Target, a peptidase S24-like protein from Actinomycetes (possibly one domain of it): MSSGDTSGTGRTAGVEALVTPWVVARVAGPSMTPTVRSGDRLLARRVAAGTAVRDGAVVLARFPARPGLLVVKRVRGAVPGGHWVEGDNPFVTDDSRAFGPAVVVGRVVGRLWPRPGRLPCRPA

Starting design, a 63-residue minibinder: DDDFKFSEETEKNFVKLAKNIDGIEAVFLEDGKLYVKLKDGEVRELEYIRVDLDGPIKFRKVR

Computed backbone of the complex, before any changes:
């Protein structure tokens, strides 16, 4: 009987990065209101962990304390451990204020639906 | 409806955005699914993922 010597788990890689280089992200929460509303569909590009991202960019990110949660937030600045990110909605503070720096995994390049276009680089 | 199948409107919107995006050669819609042809020749279905999926958000209107 032959034995296969296969090893490798996607567990760590799946937590760190988006699976594909481009994704459509459906927004499920209100944290980016009014810039992005629940139900909006965003086009995002995968970026490597540790990639520096400019202040004001809208990103897909993960917090180390909540590794299964993928969020959409706005970058406020680079900090040790990643980026400080906050939602545009002043009533929702479940972001770096609660969880510390985030690891950016994607860069939102625009909204596909319902109102197509680029997102502002600052809240209006 | 549009939540489970991408529409031609969404495809057109994607094409418009893709004009300014490096790495995408083409975009097409087939049977409610969006695909991207990358410049390296790969064709990949775009993942449709949910983000910002939290527990209940307490939101109060104050007047």
């Amino acid at each position: 009987m032959s034995s296969g010597d296969t090893s490798g788990t996607g567990r760590t890689a799946g937590v760190e990065a988006l699976v594909t280089p481009w994704v459509v992200a459906r927004v499920a929460g209100p944290s980016m209101t009014p810039t992005v509303r629940s139900g909006d569909r965003l086009l995002a590009r995968r970026v490597a962990a540790g990639t520096a991202v400019r202040d004001g960019a809208v990103v897909l990110a993960r917090f180390p304390a909540r590794p299964g949660l993928l969020v959409v937030k706005r970058v406020r600045g680079a900090v040790p451990g990643g980026h400080w990110v906050e939602g545009d909605n002043p009533f929702v503070t479940d972001d770096s204020r609660a969880f510390g720096p985030a690891v950016v995994v994607g860069r939102v390049v625009g909204r596909l639906w319902p109102r197509p276009g680029r997102l502002p680089c600052r809240p209006a | 409806d549009d939540d489970f199948k991408f529409s031609e409107e969404t495809e057109k919107n994607f094409v418009k955005l893709a004009k300014n995006i490096d790495g995408i050669e083409a975009v097409f819609l087939e049977d409610g699914k969006l695909y991207v042809k990358l410049k390296d020749g790969e064709v990949r279905e775009l993942e449709y993922i949910r983000v910002d999926l939290d527990g209940p958000i307490k939101f109060r209107k104050v007047r």

The site centres on the target strand from Trp22 to Val27. The binder's fourth strand, residues 47 to 51, pairs with it through backbone hydrogen bonds, and binder Asp52 just beyond reaches target Ser31 and Lys73. The binder's first helix lies across target Leu43 and Leu112. All structures and effects here are predictions from a structural model, plausible but unverified by experiment.

Each variant is made from, and compared with, the best design so far, called the parent. Replaced residues always belong to the binder, and the partners they touch to the target.

The first variant is Glu47→Met, at the start of the pairing strand, where glutamate rests against target Val19. It is predicted to bind better and becomes the parent. Methionine keeps the backbone bond to Val24 and lies against Thr20, while binder Phe4 and Asp52 pick up contacts elsewhere. An uncharged side chain probably suits this largely nonpolar stretch.

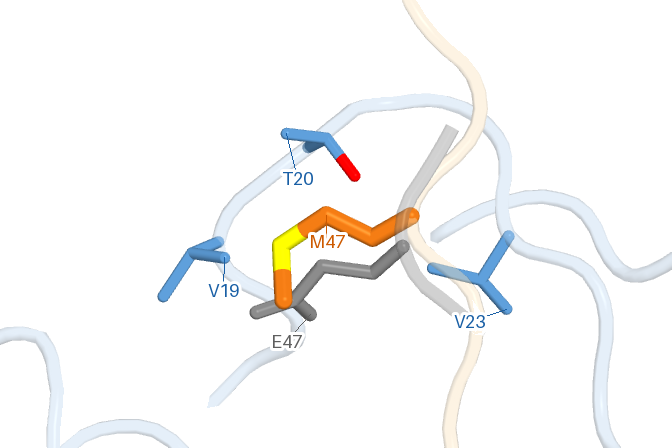
Glu47→Met, with the old side chain gray, the new one orange, and target Val19, Thr20 and Val23 blue. Each close-up shows one of several predicted models, with close polar atoms joined by dashes; a bond that most other predictions lack is treated as absent in the text.

Asn20→Phe changes a first-helix residue that has no lasting contact with the target. The replacement is expected to enhance affinity and is kept. The ring lies against target Arg118, so the gain plausibly comes from a new contact between an aromatic face and arginine's long, flat-ended side chain.

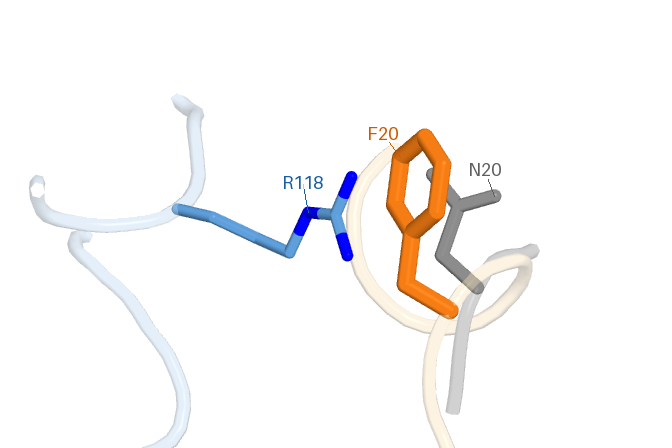
Asn20→Phe beside target Arg118.

Next comes Glu9→Lys + Phe20→Glu + Ile21→Phe + Ile49→Asn. Glu9 grazes target Trp113 and Pro114, Phe20 meets Arg118, and loop residue Ile21 touches Trp22 and Val109. On the pairing strand, Ile49 covers Val23 and Ala25. The variant scores far below the parent, and no reliable bound arrangement emerges. Putting polar groups in place of the hydrophobic contacts at 20 and 49 is a likely cause, though the four effects cannot be separated.

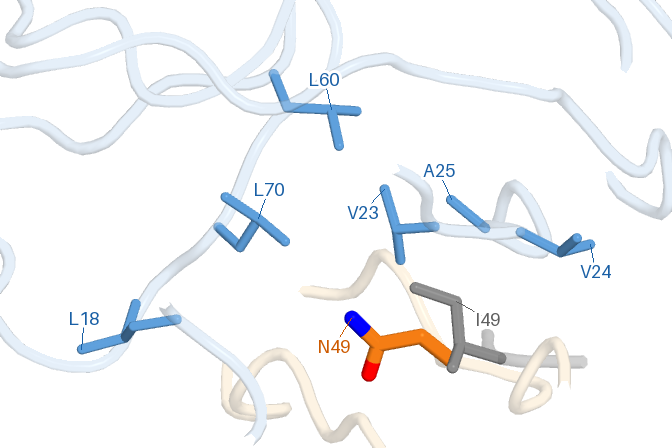
Ile49→Asn among target Leu18, Val23, Ala25, Leu60 and Leu70.

Phe59→Tyr adds a hydroxyl to a second-helix residue with no steady partner. It is predicted to be neutral, so the parent keeps phenylalanine. Tyrosine does reach target Phe91, but this contact away from the main site apparently adds little.

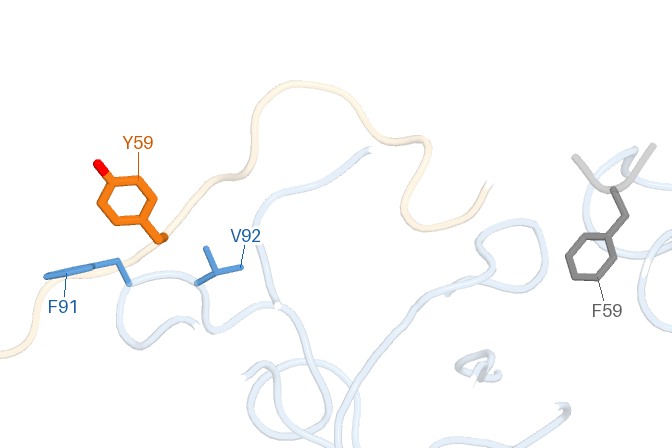
Phe59→Tyr near target Phe91 and Val92, with the old binder laid onto the new pose.

In Phe14→Leu + Arg44→Tyr + Arg50→Glu + Leu53→Tyr, the outgoing Phe14 sits on target Leu43 and Leu112, and Arg50 lies close to the like-charged Arg26. Arg44, on the third strand, only brushes Pro21, as loop residue Leu53 does Ala28 and Leu69. The combination is predicted to be beneficial, and all four replacements carry forward. Leu14 keeps the same partners, Tyr44 covers Pro21 and Trp22, Glu50 forms a salt bridge with Arg26, and Tyr53 settles on Ala28. Better packing and relief of repulsion could both help, but this variant cannot assign the credit.

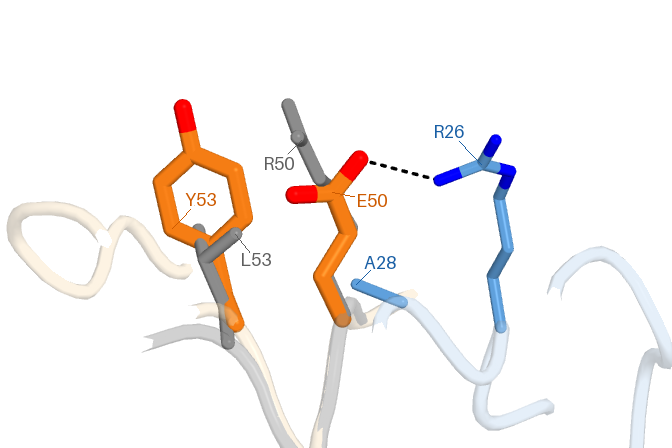
Leu53→Tyr and Arg50→Glu with target Arg26 and Ala28.

Ile49→Ala shortens the strand side chain that covers target Val23 and Ala25. This one change is predicted to be severely damaging. The backbone bonds to Val24 and Arg26 survive, but the side-chain packing disappears, and binder Tyr48 loses touch with target Arg41. Strand pairing alone seems insufficient: position 49 also needs to fill the hydrophobic space beside the strand.

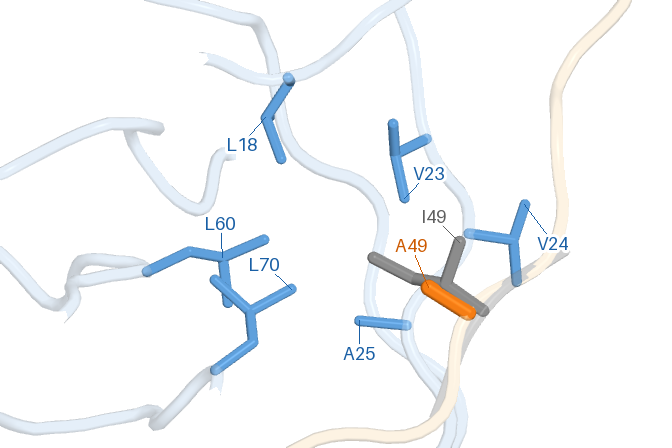
Ile49→Ala with target Val23, Ala25 and the surrounding leucines.

Met47→Phe + Tyr48→Phe alters two strand neighbours. In the parent, Met47 touches target Val19 and has backbone bonds to Trp22 and Val24, while Tyr48 lies against Val24, Arg26 and Arg41. The pair is expected to reduce affinity and is dropped. Phe47 spreads over Val19, Thr20 and Val23 but lacks the Trp22 bond, Phe48 no longer meets Arg26, and binder Phe4 leaves Arg41. The added nonpolar contact may simply fail to repay those losses.

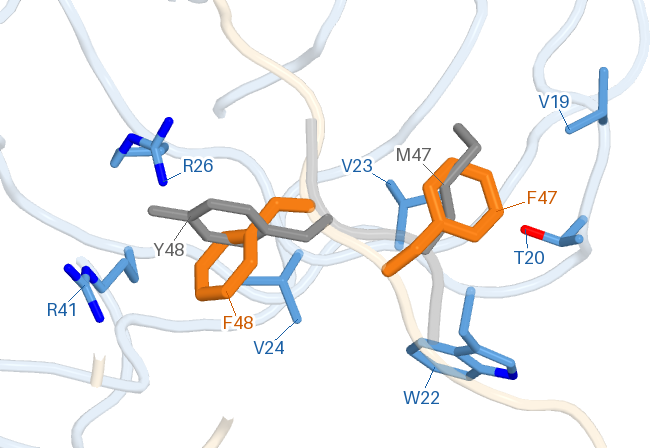
Met47→Phe and Tyr48→Phe with target Val19, Trp22, Val24, Arg26 and Arg41.

The next variant is Val36→Tyr + Glu45→Gln + Ile49→Tyr + Val51→Trp. Val36, on the second strand, touches target Trp22, and Glu45 skims Thr20 and Trp22. Ile49 covers Val23 and Ala25, and Val51 nestles among Ala25, Val27, Leu70 and Val72. Predicted binding is far worse, with no trustworthy placement of the binder. Large rings at 49 and 51 probably overfill their spaces and prevent the strands from pairing, although the other replacements may contribute.

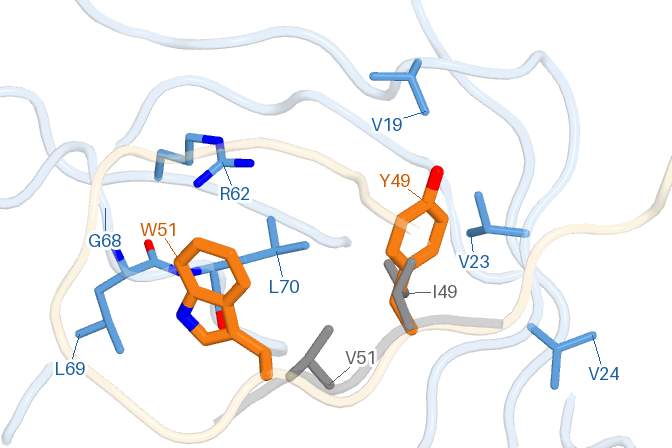
Val51→Trp and Ile49→Tyr laid onto the parent's pose, near target Val23, Val24, Leu69 and Leu70.

Tyr44→Arg + Met47→Pro replaces the ring on target Pro21 and Trp22, along with the methionine that touches Val19 and pairs with Trp22 and Val24. It scores below the parent. Arg44 finds no stable partner, and binder Val36 also loses Trp22. Pro47 touches Thr20 and Val23 and keeps the Val24 bond, but not the one to Trp22, consistent with proline's lack of a backbone NH. Both changes plausibly loosen the fit around that tryptophan.

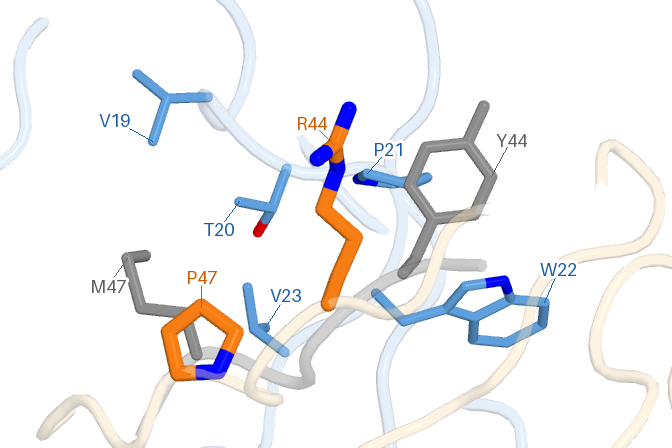
Met47→Pro and Tyr44→Arg along target Val19 to Val23.

With Phe4→Tyr + Val36→Ile + Leu38→Phe + Lys58→Tyr, the changes are scattered. Loop residue Phe4 rests on target Arg41, Val36 contacts Trp22, nearby Leu38 scarcely reaches it, and second-helix Lys58 has no steady partner. The set is predicted to be advantageous and becomes the parent. Tyr4 hydrogen-bonds to Arg41, and both Ile36 and Phe38 lie against Trp22. These contacts are likelier explanations than Tyr58, which still makes no lasting contact.

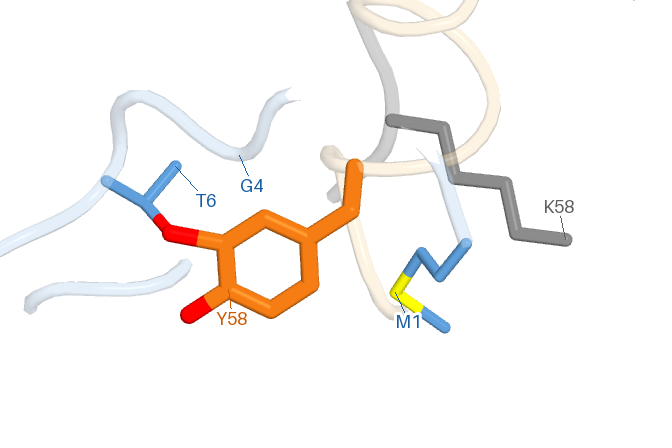
Lys58→Tyr near target Met1, Gly4 and Thr6, with the old binder laid onto the new pose.

Asn13→Leu + Met47→Lys + Val51→Pro + Asp54→Asn spans helix, strand and loop. Asn13 hydrogen-bonds to the backbone of target Leu112, Met47 touches Thr20, and Asp54 forms a salt bridge with Arg66. Val51 fills its hydrophobic pocket while making backbone bonds to Arg26 and Ala28. The result is predicted to be strongly deleterious, and no dependable complex is obtained. Proline at 51 probably interrupts strand pairing, and leucine at 13 cannot make asparagine's side-chain hydrogen bond, but neither is tested alone.

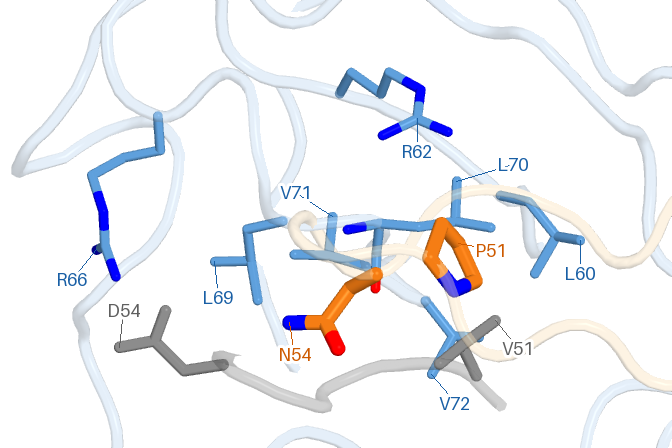
Val51→Pro and Asp54→Asn laid onto the parent's pose, with target Leu60, Arg66, Leu70 and Val72.

In Glu9→Phe + Ile21→Leu + Asp54→Gln + Tyr58→His, the old Glu9 lightly touches target Trp113 and Pro114, Ile21 meets Trp22 and Val109, Asp54 pairs with Arg66, and Tyr58 is free. This variant scores far below the parent. The binder shifts: Phe9 lands on Leu112 and His58 bonds to Asp94, but binder Thr10 and Asn13 lose Leu112. Leu21 leaves Trp22, and Gln54 only grazes Arg66. The new contacts appear to come at the expense of more valuable ones.

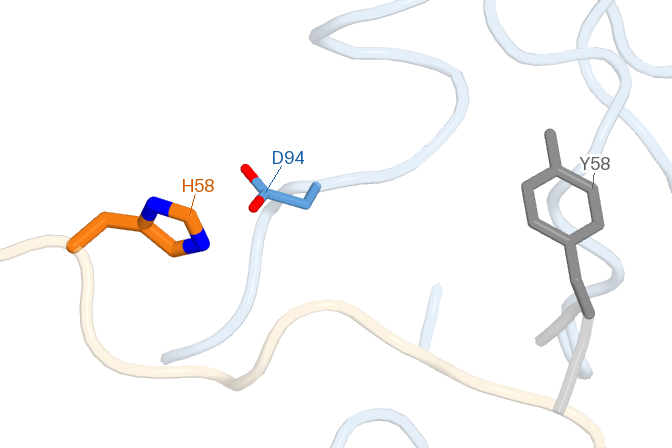
Tyr58→His beside target Asp94, with the old binder laid onto the new pose.

Leu14→Phe + Phe20→Asn restores two starting residues in the first helix, where Leu14 touches target Leu43 and Leu112 and Phe20 touches Arg118. The double reversion is expected to reduce affinity sharply. Phe14 has the same partners as leucine, whereas Asn20 loses Arg118. Since Phe20 is favored as a single replacement, its removal probably explains part of the drop. The contacts do not reveal what position 14 contributes.

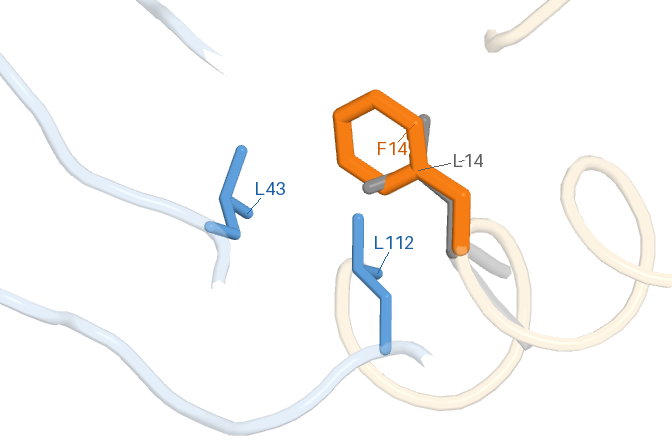
Leu14→Phe against target Leu43 and Leu112.

Thr10→Glu + Asp40→Ser changes a helix residue resting on target Leu112 and a loop residue with no steady contact. The variant is predicted to bind better, and both replacements are kept. Glu10 still touches Leu112 and adds a salt bridge to Arg41, while Ser40 stays out of contact. The bridge is the more obvious explanation, though an indirect effect of Ser40 remains possible.

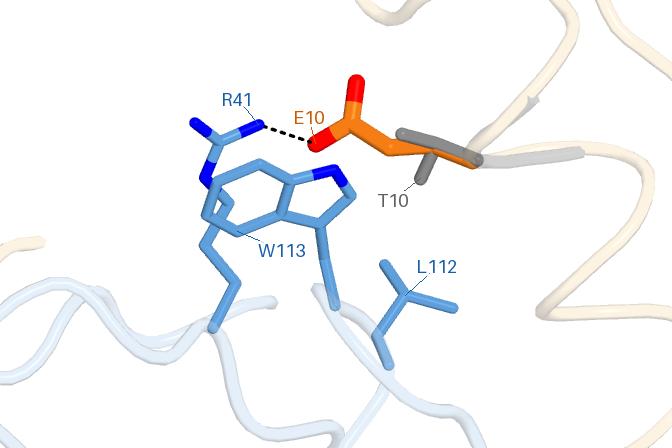
Thr10→Glu with target Arg41, Leu112 and Trp113.

Glu50→Arg reverses the charge of the strand residue that forms a salt bridge with target Arg26. It is predicted to be tolerated, scoring about level with the parent, which keeps Glu50. Arg50 hardly contacts Arg26. Elsewhere, binder Glu9 gains a hydrogen bond to target Trp113, while binder Tyr48 and Val51 lose Val24 and Leu60, respectively. The bridge therefore seems dispensable, and the earlier gain that accompanies Glu50 may owe more to the other three replacements.

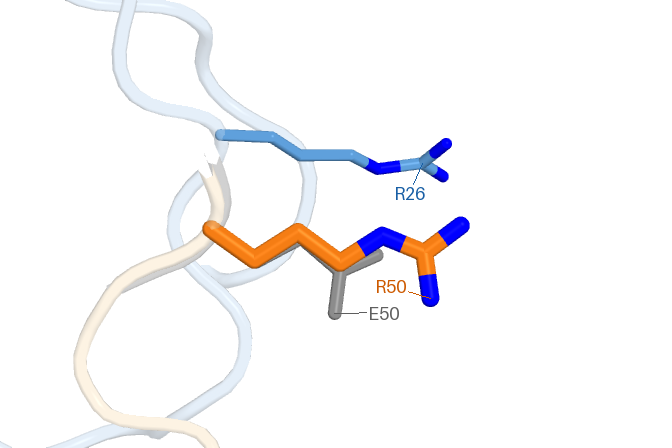
Glu50→Arg beside target Arg26.

Phe6→Ile + Tyr48→Ala + Ile49→Asp + Tyr53→Phe affects four packing residues. Loop residue Phe6 touches target Val24, Tyr48 spans Val24, Arg26 and Arg41, Ile49 covers Val23 and Ala25, and Tyr53 rests on Ala28. The combination is predicted to be highly damaging, and the binder cannot be placed with confidence. A charge in the hydrophobic space at 49 is a likely cause, perhaps compounded by removing the ring at 48.

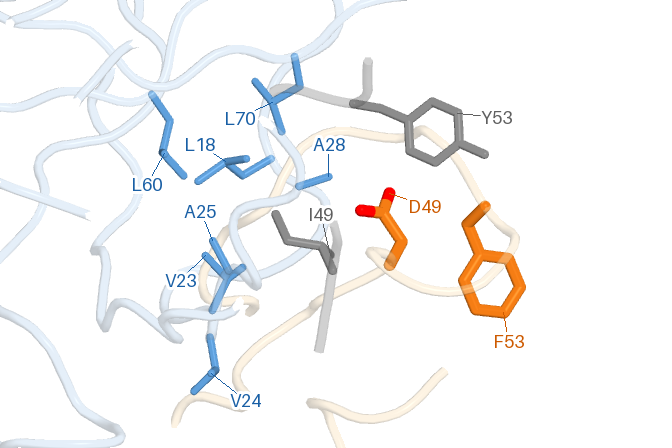
Ile49→Asp and Tyr53→Phe laid onto the parent's pose, near target Val23, Ala25 and Ala28.

The best design overall is the Thr10→Glu + Asp40→Ser variant, which scores far above the start and has a confidently predicted interface: DDDYKFSEEEEKNLVKLAKFIDGIEAVFLEDGKLYIKFKSGEVYELMYIEVDYDGPIYFRKVR

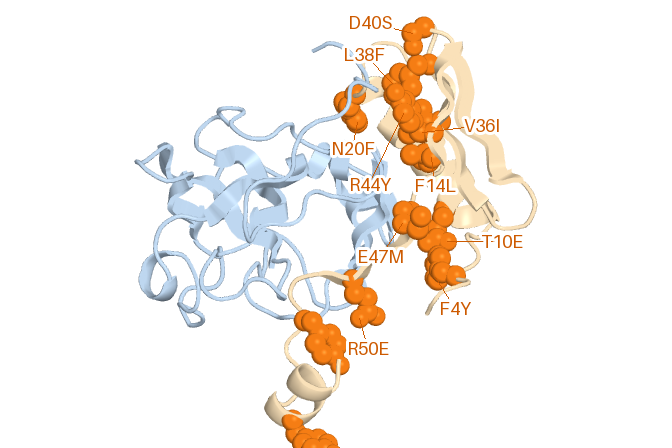
The final complex, with the target pale blue, the binder pale orange, and side chains that differ from the start as orange spheres.

For this target, the predictions favor a binder strand paired with target Trp22 to Ala28 and anchored by medium-sized, branched hydrophobic side chains, Ile49 and Val51. The evidence is clearest at 49, where alanine alone is very costly. Along the same binder segment, they favor Met47 over glutamate and retain Tyr48, while the charge at 50 matters little. Binder Asp52 makes polar contacts at the strand's end but is never varied.

Around the strand, the favored designs surround target Trp22 with binder Ile21, Ile36, Phe38 and Tyr44. Their first helix covers target Leu43 and Leu112 with leucines at 14 and 17, keeps Asn13's hydrogen bond, and presents an aromatic ring at 20 to target Arg118. Binder Tyr4 and Glu10 give target Arg41 polar partners. Many of these choices are supported only in combination.

The predictions argue against shrinking position 49 and, from combined variants, against polar or charged residues there, bulky rings at 49 and 51, proline in the pairing strand, and peripheral contacts gained by disturbing the helix's hold on target Leu112.